Biochemist: Our target is a YkgJ family cysteine cluster protein from a Chloroflexota bacterium, possibly one domain of a longer chain. The binder is a 74-residue helical minibinder.
Target sequence: MLFAIDNLPAAMSDPSKFPFKFNPSACETCRGECCRWGGYVWVTEEEIRAMAELMNLDLEAFADEYVKAAYGRLSLQERLREGEYHCCLFDPFNNRCLVYQARPEQCRTFPFWDAYRENYGLLLEICPGVSLKE
Starting binder: MKKYTEKEELKIVKEFLKKKGYSDEIINKLIKEAKDEKEAVDRLVIYLAEKDSKYADAPNPSLLVALLAEELEQ

Predicted complex (target, then binder):
């Protein structure tokens, strides 16, 4: 069930199948709401390597600081900041993902997740890049 | 934007799973195995994502629970 990384298209993320559209230019000025929620960002070893290279860290050093094993998978760590969990690679002072250019497939396919196909009201509230098609 | 406390999240995801017909026995077991409310929410969300492909792409417990809360009101 693993879906493609940068070299292959994400088979389950066809934007034409959603009732909303996404303008990625909005990410340039966004508060980073998608990174300000607790949870898991599932990552492959190849994605970990790409992020480590972007940060100029050895793979082991990156994994020790930013990756955790959970539920038989690998995920980015989270950080608790003033009562909110954030992705560990989110910079809340500049509202930027430190590894945006190498972000995992899960983050690349957001907001086109099946959970939002029929219930997308929350997206309209949290993601400034999301708007309805008409 | 309003976020739920961990206690509120647990109540929401429990209610959602029960409404969808998942057994109380499994739900209670996953909660009992958790060390705290945050882990209980995580275990229930991961269970849902494993059982229902609609939620497989959305493993952000807090974000998914907020979505589930909206679905419960519908």
């Amino acid at each position: 069930m693993l879906f493609a990384i940068d070299n292959l298209p994400a088979a389950m993320s066809d934007p034409s199948k959603f009732p909303f559209k996404f303008n990625p230019s909005a990410c340039e000025t966004c508060r980073g709401e998608c990174c300000r929620w607790g949870g898991y960002v599932w990552v492959t070893e190849e994605e970990i390597r790409a992020m480590a290279e972007l940060m100029n860290l050895d793979l082991e050093a990156f994994a020790d600081e930013y990756v955790k094993a959970a539920y038989g998978r690998l995920s980015l760590q989270e950080r608790l900041r003033e009562g909110e969990y954030h992705c560990c690679l989110f910079d809340p002072f500049n509202n930027r993902c430190l590894v945006y250019q190498a972000r995992p497939e899960q983050c690349r396919t957001f907001p086109f997740w099946d959970a939002y196909r029929e219930n997308y009201g929350l997206l309209l509230e949290i993601c400034p890049g999301v708007s309805l098609k008409e | 934007m309003k976020k739920y406390t961990e206690k509120e999240e647990l109540k929401i995801v429990k209610e959602f799973l029960k409404k969808k017909g998942y057994s109380d026995e499994i739900i209670n077991k996953l909660i009992k195995e958790a060390k705290d409310e945050k882990e209980a929410v995580d275990r229930l969300v991961i269970y849902l994502a494993e059982k229902d492909s609609k939620y497989a792409d959305a493993p952000n417990p807090s974000l998914l629970v907020a979505l589930l809360a909206e679905e419960l009101e519908q």
What does the site look like?

Structural biologist: It is aromatic and acidic. Target residues Trp37, Tyr40, Trp42, Tyr71 and Trp113 offer broad faces, with Glu33, Glu78, Glu84, Asp114, Glu118 and Glu125 around them. In the starting design, the binder's Leu63 packs against Trp37, Leu122 and Ile126, Ile46 sits among Tyr40, Trp42 and Tyr71, Lys3 pairs with Glu84, and Lys38 pairs with Glu78. All of this is modelled: no one has measured these affinities, and both the structures and the verdicts on each mutant are computed.

Biochemist: The first mutant puts glycine in place of Glu39, on helix 3, and arginine in place of Gln74, at the chain's end. Glu39 only grazes the target's Tyr71, and Gln74 only grazes Asn119. What happens?

Structural biologist: Predicted affinity falls, so the start remains the running best. Gly39 reaches nothing steadily, and Arg74 makes only light contact with Glu118 and Asn119. Glycine may also loosen the helix, but the two swaps can't be separated.

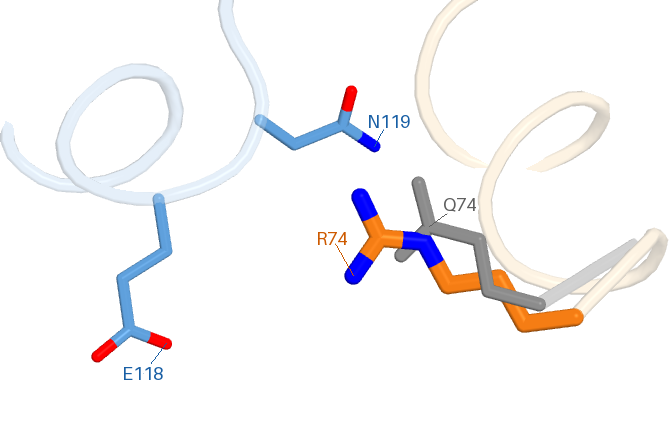
Arginine in place of the binder's Gln74, with the old side chain in gray, the new one in orange, and target residues Glu118 and Asn119 in blue. Dashes in these pictures mark polar contacts in a single prediction; the discussion ignores those that don't recur across predictions.

Biochemist: Next, methionine replaces Asp57, aspartate replaces Ala58, and tyrosine replaces Glu71. The first two are loop residues on the target's Trp113, with Asp57 also near the like-charged Asp114. Glu71 lightly touches Ala115 and Asn119.

Structural biologist: This one is expected to hurt, and the start stays in place. Yet Met57 packs on Met12 and Trp113, Asp58 adds a hydrogen bond to Tyr116, and Lys54 gains a salt bridge with Glu118. On the debit side, Leu63 leaves Ile126 and Tyr71 of the binder barely meets Asn119. The contacts don't really explain the drop.

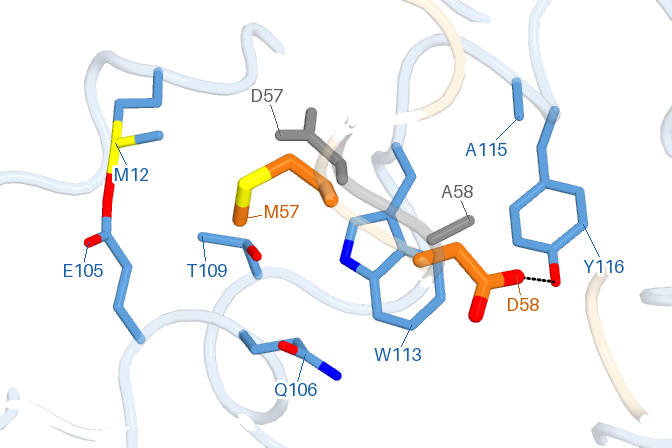
Methionine in place of Asp57 and aspartate in place of Ala58, near target residues Met12, Gln106, Trp113 and Tyr116.

Biochemist: Now histidine in place of Tyr55, which packs on the target's Ala115, and isoleucine in place of Glu70, a helix 4 residue close to the like-charged Glu125.

Structural biologist: The pair is predicted to destabilize the complex badly, so the start is kept. His55 only brushes Ala115, and Ile70 only brushes Leu122. New salt bridges from Lys3 to Glu33 and from Lys54 to Glu118 don't make up for it. A likely factor is the smaller, more polar histidine covering Ala115 less well.

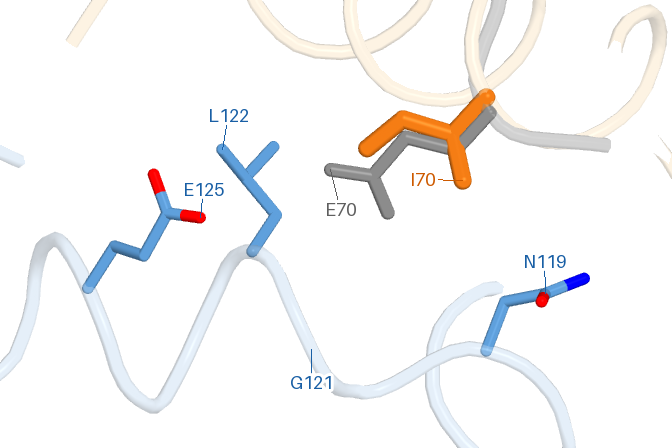
Isoleucine in place of the binder's Glu70, near target residues Asn119, Gly121, Leu122 and Glu125.

Biochemist: Still from the start: glutamine in place of Asp57, serine in place of Asn60, and histidine in place of Leu67. Asn60 lightly touches the loop from Cys34 to Tyr40, while Leu67 packs on Ala115, Tyr116 and Asn119.

Structural biologist: Computed binding goes up, and this triple mutant becomes the running best. Each new side chain hydrogen-bonds to target backbone: Gln57 at Asp114, Ser60 at Gly38, His67 at Ala115. Gln57 keeps Trp113, and His67 keeps all of leucine's packing. Glu70 also gains a bond to the backbone of Leu122. Polar side chains probably suit this exposed backbone, though the credit is shared among three swaps.

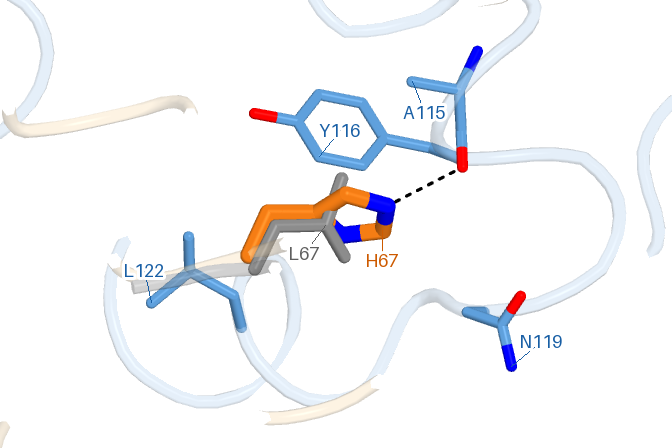
Histidine in place of the binder's Leu67, near target residues Ala115, Tyr116, Asn119 and Leu122.

Biochemist: On that new background, lysine replaces Glu39, asparagine replaces Asp42, and isoleucine replaces Leu63. Asp42 hydrogen-bonds to the target's Tyr40, and Leu63 now packs on Trp37 and Leu122.

Structural biologist: The set is predicted to be strongly deleterious, and the running best holds. The model finds no placement for this binder that it trusts, so there are no new contacts to read and no way to say which swap does the damage.

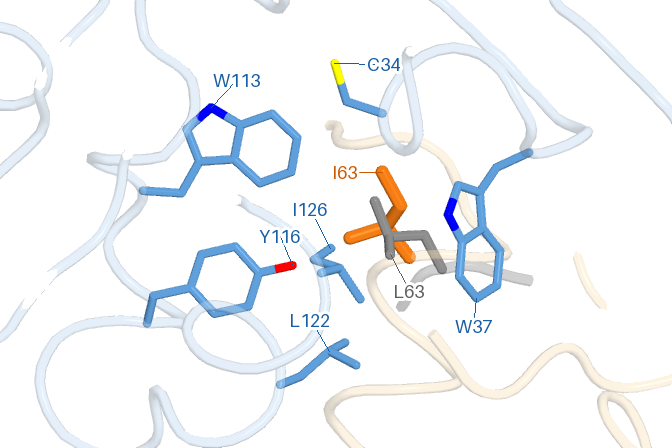
Isoleucine in place of the binder's Leu63, near target residues Trp37, Trp113, Leu122 and Ile126.

Biochemist: What about proline in place of Lys38, the helix 3 partner of Glu78 that also packs on Tyr85, together with leucine in place of Tyr55?

Structural biologist: Predicted affinity falls sharply, and nothing is carried forward. Again the binder's position can't be trusted, so contacts are no guide. Proline is a poor fit inside a helix, which may be part of the trouble.

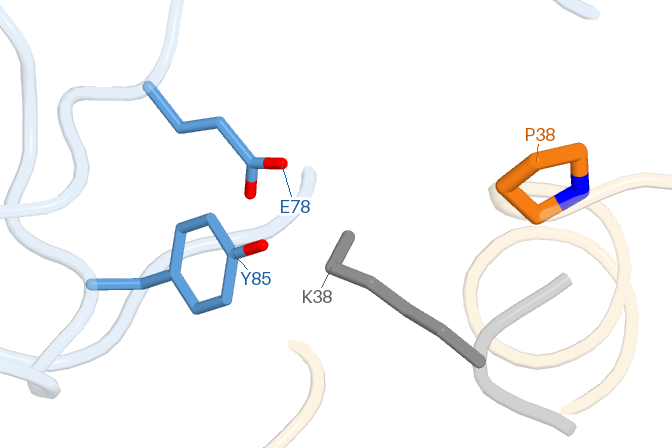
Proline in place of the binder's Lys38, laid onto the earlier design's pose, near target residues Glu78 and Tyr85.

Biochemist: Then arginine in place of Ala58, which sits on Trp113, and alanine in place of Pro59, which packs on Trp42 and Gln106.

Structural biologist: A large loss is predicted, and the running best is unchanged. Arg58 moves to Trp42, with its backbone bonding to Gln106, and Ala59 ends up on Trp113. Gln57 loses its bond to the backbone of Asp114. Arg58 also lies near the target's Arg73, so repulsion between like charges may contribute.

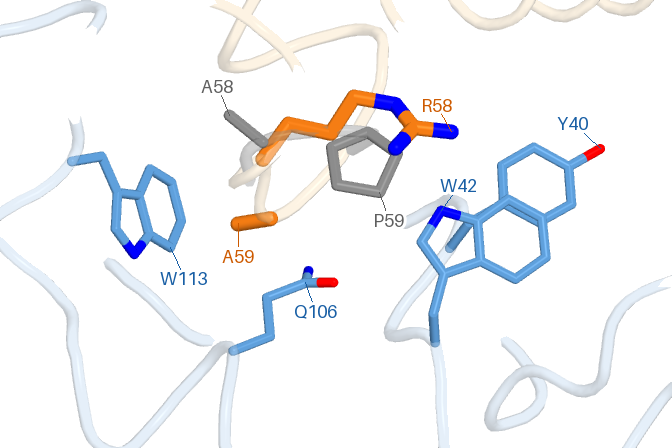
Alanine in place of Pro59 and arginine in place of Ala58, with the old binder laid onto the new pose, near target residues Tyr40, Trp42, Gln106 and Trp113.

Biochemist: The next mutant has tyrosine in place of Arg43, which lies on the target's Tyr71, valine in place of Gln57, and alanine in place of Glu70. By now Glu70 packs on Gly121 and Leu122 and bonds to the backbone of Leu122.

Structural biologist: It is expected to hurt badly, so the running best survives. Tyr43 still packs on the target's Tyr71, and Val57 still covers Trp113. But Val57 and Ala70 can't replace the side-chain hydrogen bonds to the target backbone, which is the likeliest cost. Ile46 also loses Tyr40, and Leu63 loses Leu122.

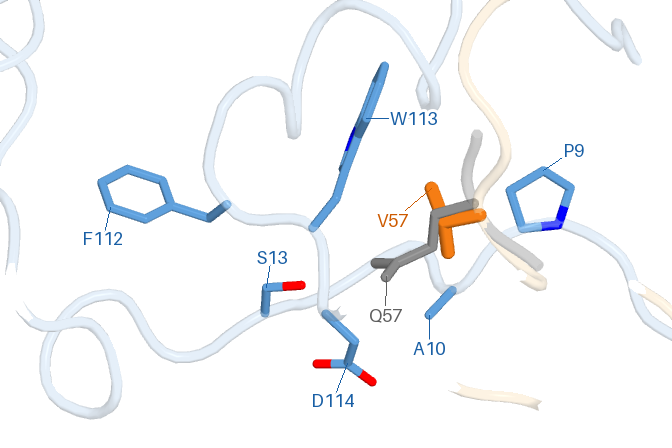
Valine in place of the binder's Gln57, near target residues Ser13, Phe112, Trp113 and Asp114.

Biochemist: Valine for Lys38, histidine for Lys54, and tryptophan for Glu70? Lys54 packs on Asp114 and Ala115 and shares a backbone-to-backbone hydrogen bond with Ala115.

Structural biologist: Computed binding goes down, and the running best stands. His54 keeps all of those contacts, and Trp70 still packs on Gly121 and Leu122 but loses the bond to Leu122's backbone. Val38 holds nothing steadily. The plainest suspect is the lost salt bridge, which leaves Glu78 without its positive partner.

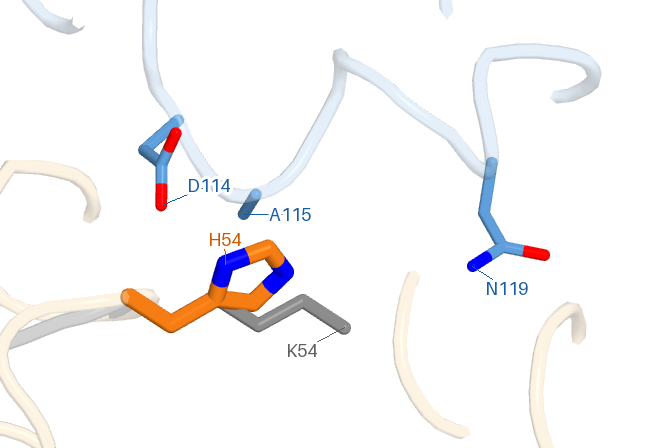
Histidine in place of the binder's Lys54, near target residues Asp114, Ala115 and Asn119.

Biochemist: Phenylalanine in place of Ile46, in the aromatic pocket of Tyr40, Trp42 and Tyr71, comes with arginine in place of Lys54.

Structural biologist: The pair is predicted to be deleterious, and it is set aside. Phe46 touches the same three aromatics, and Arg54 keeps the backbone bond but not the packing on Asp114 and Ala115. Nearby, Arg43 loses Tyr71, Ser62 loses Trp37, and Leu63 loses Leu122. Perhaps the bulkier side chains disturb a close fit.

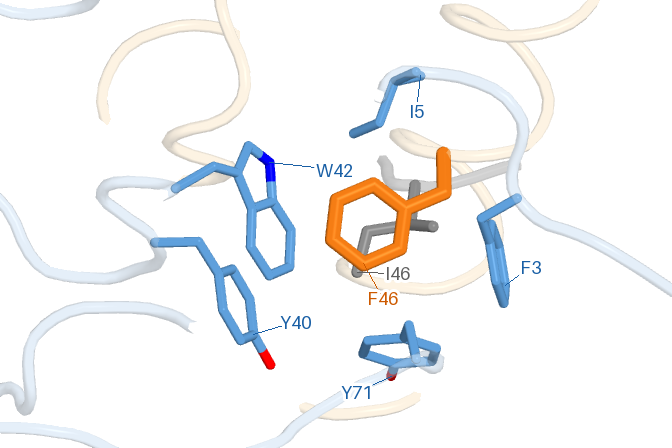
Phenylalanine in place of the binder's Ile46, near target residues Tyr40, Trp42 and Tyr71.

Biochemist: Now glycine in place of Pro59, which rests on Trp42 and Gln106, and arginine in place of Glu70, still facing Glu125.

Structural biologist: The complex is predicted to be more stable, and this mutant takes over as the running best. Gly59 forms a backbone-to-backbone hydrogen bond with Tyr40. Arg70 keeps Gly121 and Leu122 and gains a salt bridge with Glu125, so a repulsion probably becomes an attraction. Lys3 also reaches Glu33, Ser60 adds the backbone of Trp37, and Leu63 adds Trp113. The two swaps share the gain.

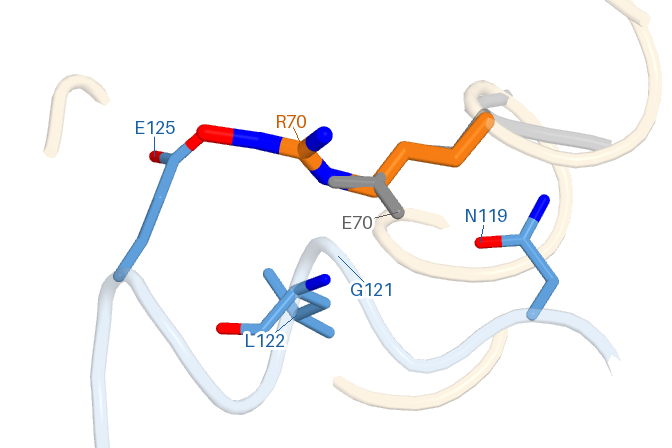
Arginine in place of the binder's Glu70, near target residues Asn119, Gly121, Leu122 and Glu125.

Biochemist: From there, lysine replaces Arg43 and aspartate replaces Ser60, whose side chain bonds to the backbones of Trp37 and Gly38.

Structural biologist: Predicted affinity drops, so both swaps are dropped too. Lys43 holds on to Tyr71. Asp60 packs on Trp37 but makes neither hydrogen bond, and that loss is the likely reason. Leu63 also leaves Trp113.

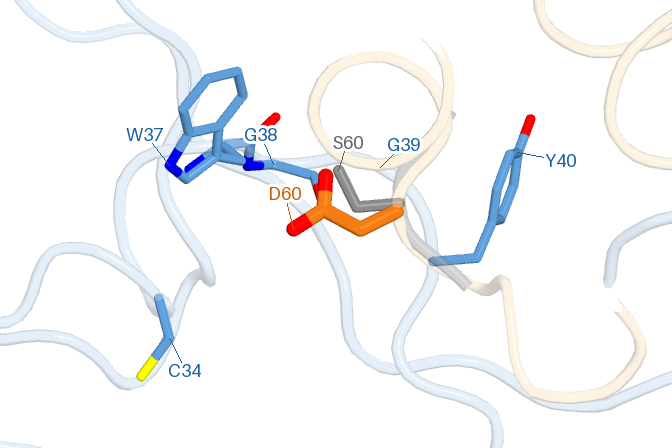
Aspartate in place of the binder's Ser60, near target residues Trp37, Gly38, Gly39 and Tyr40.

Biochemist: Arginine in place of Glu39, alanine in place of Gly59, and asparagine in place of Ser62, which packs on Trp37?

Structural biologist: Much weaker binding is predicted, despite several gains. Arg39 pairs with Glu78, Ala59 keeps the Tyr40 bond and adds Gln106, and Asn62 bonds to the backbone of Gly38. However, Ala58 and Leu63 both come off Trp113, and Ser60 loses the backbone of Trp37. Poorer cover of Trp113 may outweigh the additions. The running best stays.

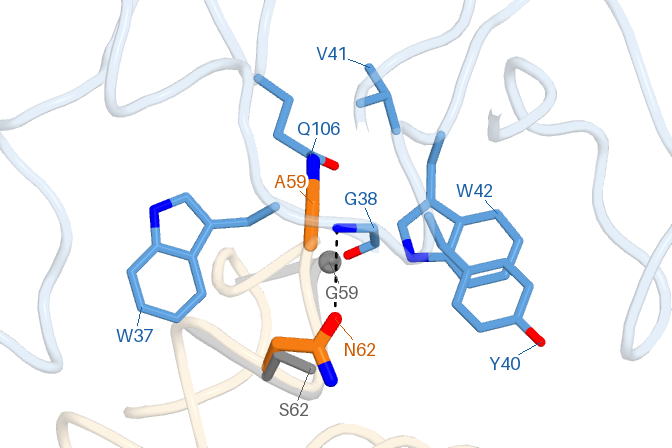
Alanine in place of Gly59 and asparagine in place of Ser62, near target residues Trp37, Gly38, Tyr40 and Gln106.

Biochemist: Consider arginine in place of Ile46, which now touches only Tyr71, tyrosine in place of Lys54, and threonine in place of Leu63, which packs on Trp37 and Trp113.

Structural biologist: That is predicted to be highly deleterious, and it goes no further. The binder settles in a different pose. There, Arg46 pairs with Glu78 but sits near the target's Lys68, Tyr54 spreads over Ala115, Tyr116, Asn119 and Leu122, and Thr63 bonds to Glu33. Swapping two greasy side chains for polar ones may undo the original seating.

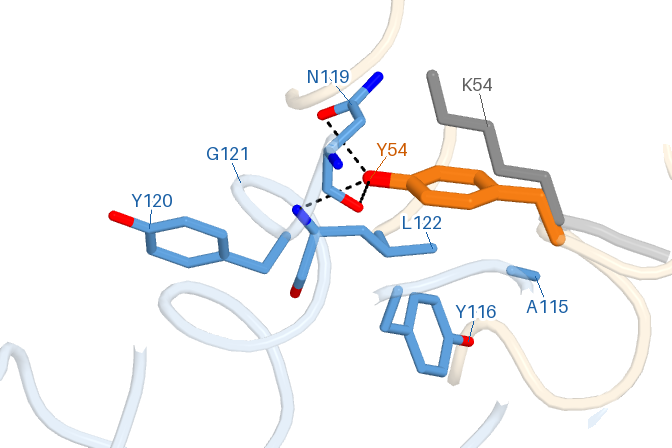
Tyrosine in place of the binder's Lys54, with the old binder laid onto the new pose, near target residues Ala115, Tyr116, Asn119 and Leu122.

Biochemist: Leucine in place of Tyr55, on Ala115, and methionine in place of Ala58, on Trp113?

Structural biologist: The prediction is neutral, with no real difference either way, so the running best isn't replaced. Leu55 barely meets Ala115, and Lys54 loses its packing there, while Met58 spans Trp113, Ala115 and Tyr116. The longer methionine possibly makes up for the lost cover.

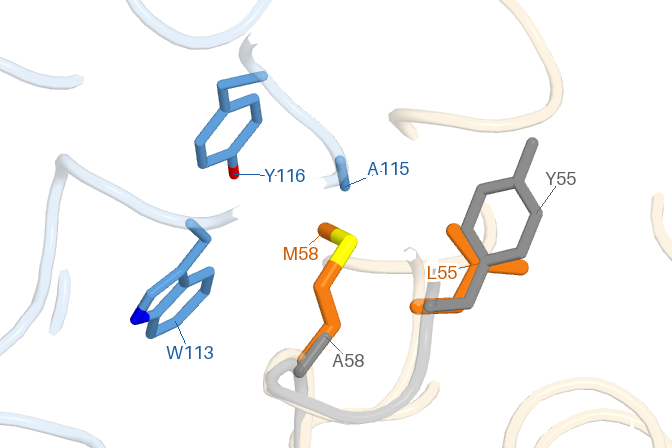
Methionine in place of Ala58 and leucine in place of Tyr55, near target residues Trp113, Ala115 and Tyr116.

Biochemist: Then tyrosine in place of Lys54, glutamate in place of Gln57, and tyrosine in place of Ser62. Gln57 now bonds to Ser13 as well as to the backbone of Asp114.

Structural biologist: Computed binding goes down steeply, and the running best remains. Tyr54 keeps its predecessor's contacts and adds a bond to the backbone of Asp114, and Tyr62 packs on Trp37 and Gly38. Glu57 loses Ser13 and brings a negative charge back beside Asp114, a plausible penalty. Lys3 also loses Glu33, and Leu63 loses Trp113.

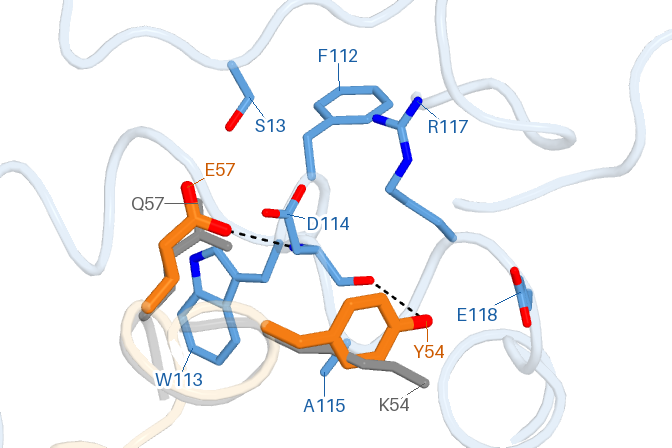
Glutamate in place of Gln57 and tyrosine in place of Lys54, near target residues Ser13, Trp113, Asp114 and Ala115.

Biochemist: How about isoleucine in place of Lys54 with alanine in place of Gly59?

Structural biologist: This is expected to hurt, so neither is kept. Ile54 repeats lysine's packing and backbone bond. Ala59 touches Trp42 but loses the backbone bond with Tyr40, and Ser60 loses the backbone of Trp37. Those lost hydrogen bonds probably matter, as may the missing positive charge near Asp114.

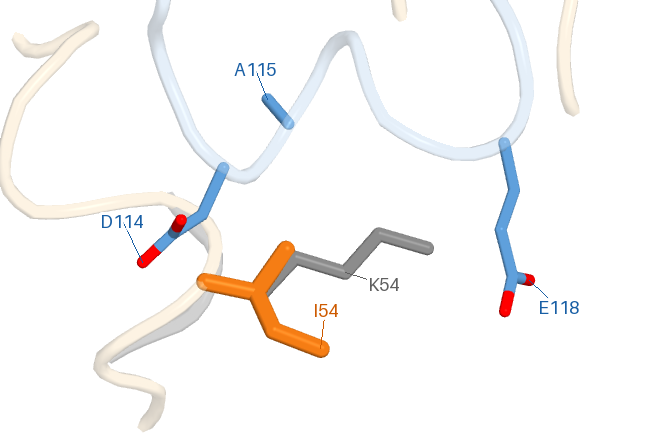
Isoleucine in place of the binder's Lys54, near target residues Asp114, Ala115 and Glu118.

Biochemist: Glycine in place of Ser60 and alanine in place of Glu71, which only grazes Ala115 and Asn119?

Structural biologist: The complex is predicted to be far less stable, and the running best holds. Gly60 makes a backbone-to-backbone bond with Tyr40, but having no side chain, it can't make serine's bonds to Trp37 and Gly38. That is the likelier cause, since residue 71 touches little before or after. Arg70 also loses Gly121.

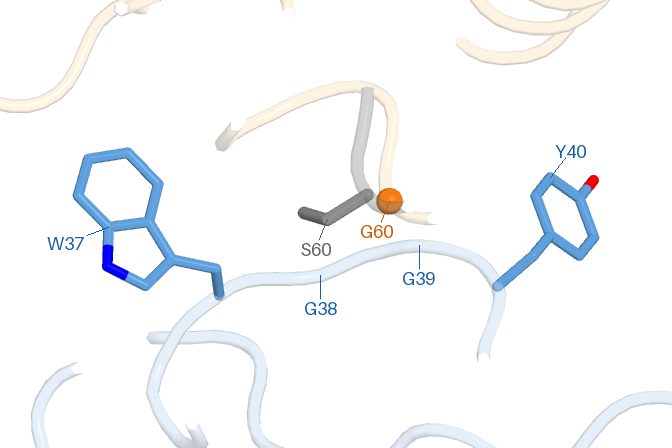
Glycine in place of the binder's Ser60, near target residues Trp37, Gly38, Gly39 and Tyr40.

Biochemist: And isoleucine in place of Ala58, glutamate in place of Ser60, and isoleucine in place of Leu63?

Structural biologist: Predicted affinity falls a long way, and the running best is untouched. Ile58 reaches Trp113, Ala115 and Tyr116, but Glu60 only packs on Trp37 and Gly38, without serine's hydrogen bonds. Ile63 loses both tryptophans, and Lys3 loses its links to Glu33, Arg36 and Glu84. The branched isoleucine probably fits less well than leucine, though three swaps share the blame.

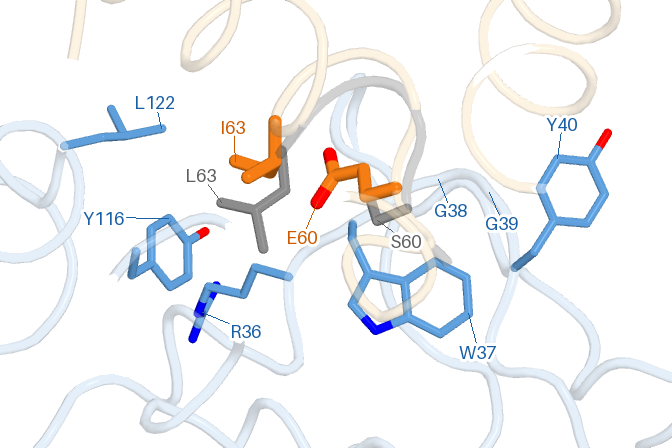
Glutamate in place of Ser60 and isoleucine in place of Leu63, near target residues Trp37, Gly38, Tyr40 and Leu122.

Biochemist: So which design stands as the overall best?

Structural biologist: The one with Gln57, Gly59, Ser60, His67 and Arg70. Its predicted affinity is far above the start's, and its modelled interface is confident.
Final binder: MKKYTEKEELKIVKEFLKKKGYSDEIINKLIKEAKDEKEAVDRLVIYLAEKDSKYAQAGSPSLLVAHLARELEQ

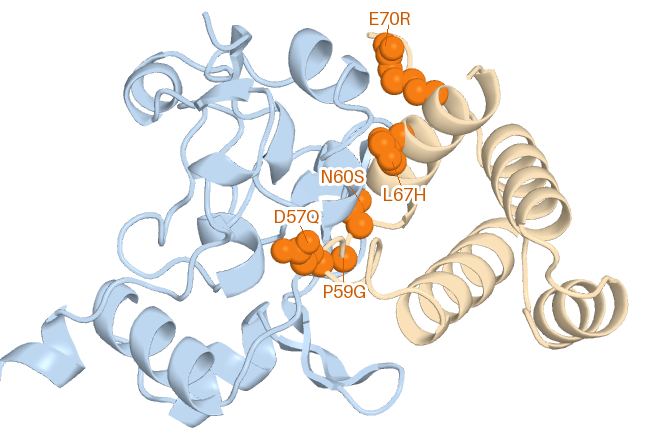
The whole final complex, with the target in pale blue, the binder in pale orange, and the side chains that differ from the start as orange spheres.

Biochemist: What does this target want from a binder?

Structural biologist: The predictions favor matching each patch in kind. Against the aromatic surface, they favor leucine at 63 and isoleucine at 46; every replacement tried there scores lower, always alongside other swaps. Facing the acidic residues, they favor lysine at 38 for Glu78 and arginine at 70 for Glu125. Lys3, never changed, pairs with Glu33 and Glu84. Lysine at 54 also outlasts every substitute, including arginine.

Along the exposed backbone, they favor small or neutral polar side chains that can hydrogen-bond: glutamine at 57, serine at 60, histidine at 67. Glycine at 59 looks better than proline or alanine, though never tested alone. Position 58 tolerates methionine, at least beside leucine at 55.

What to avoid, on these predictions, is negative charge at 57, 60 or 70, proline within helix 3, and trading a side chain that bonds to the backbone for one that merely packs. New contacts alone are a poor guide, too: several mutants gain some and are still predicted to bind less well.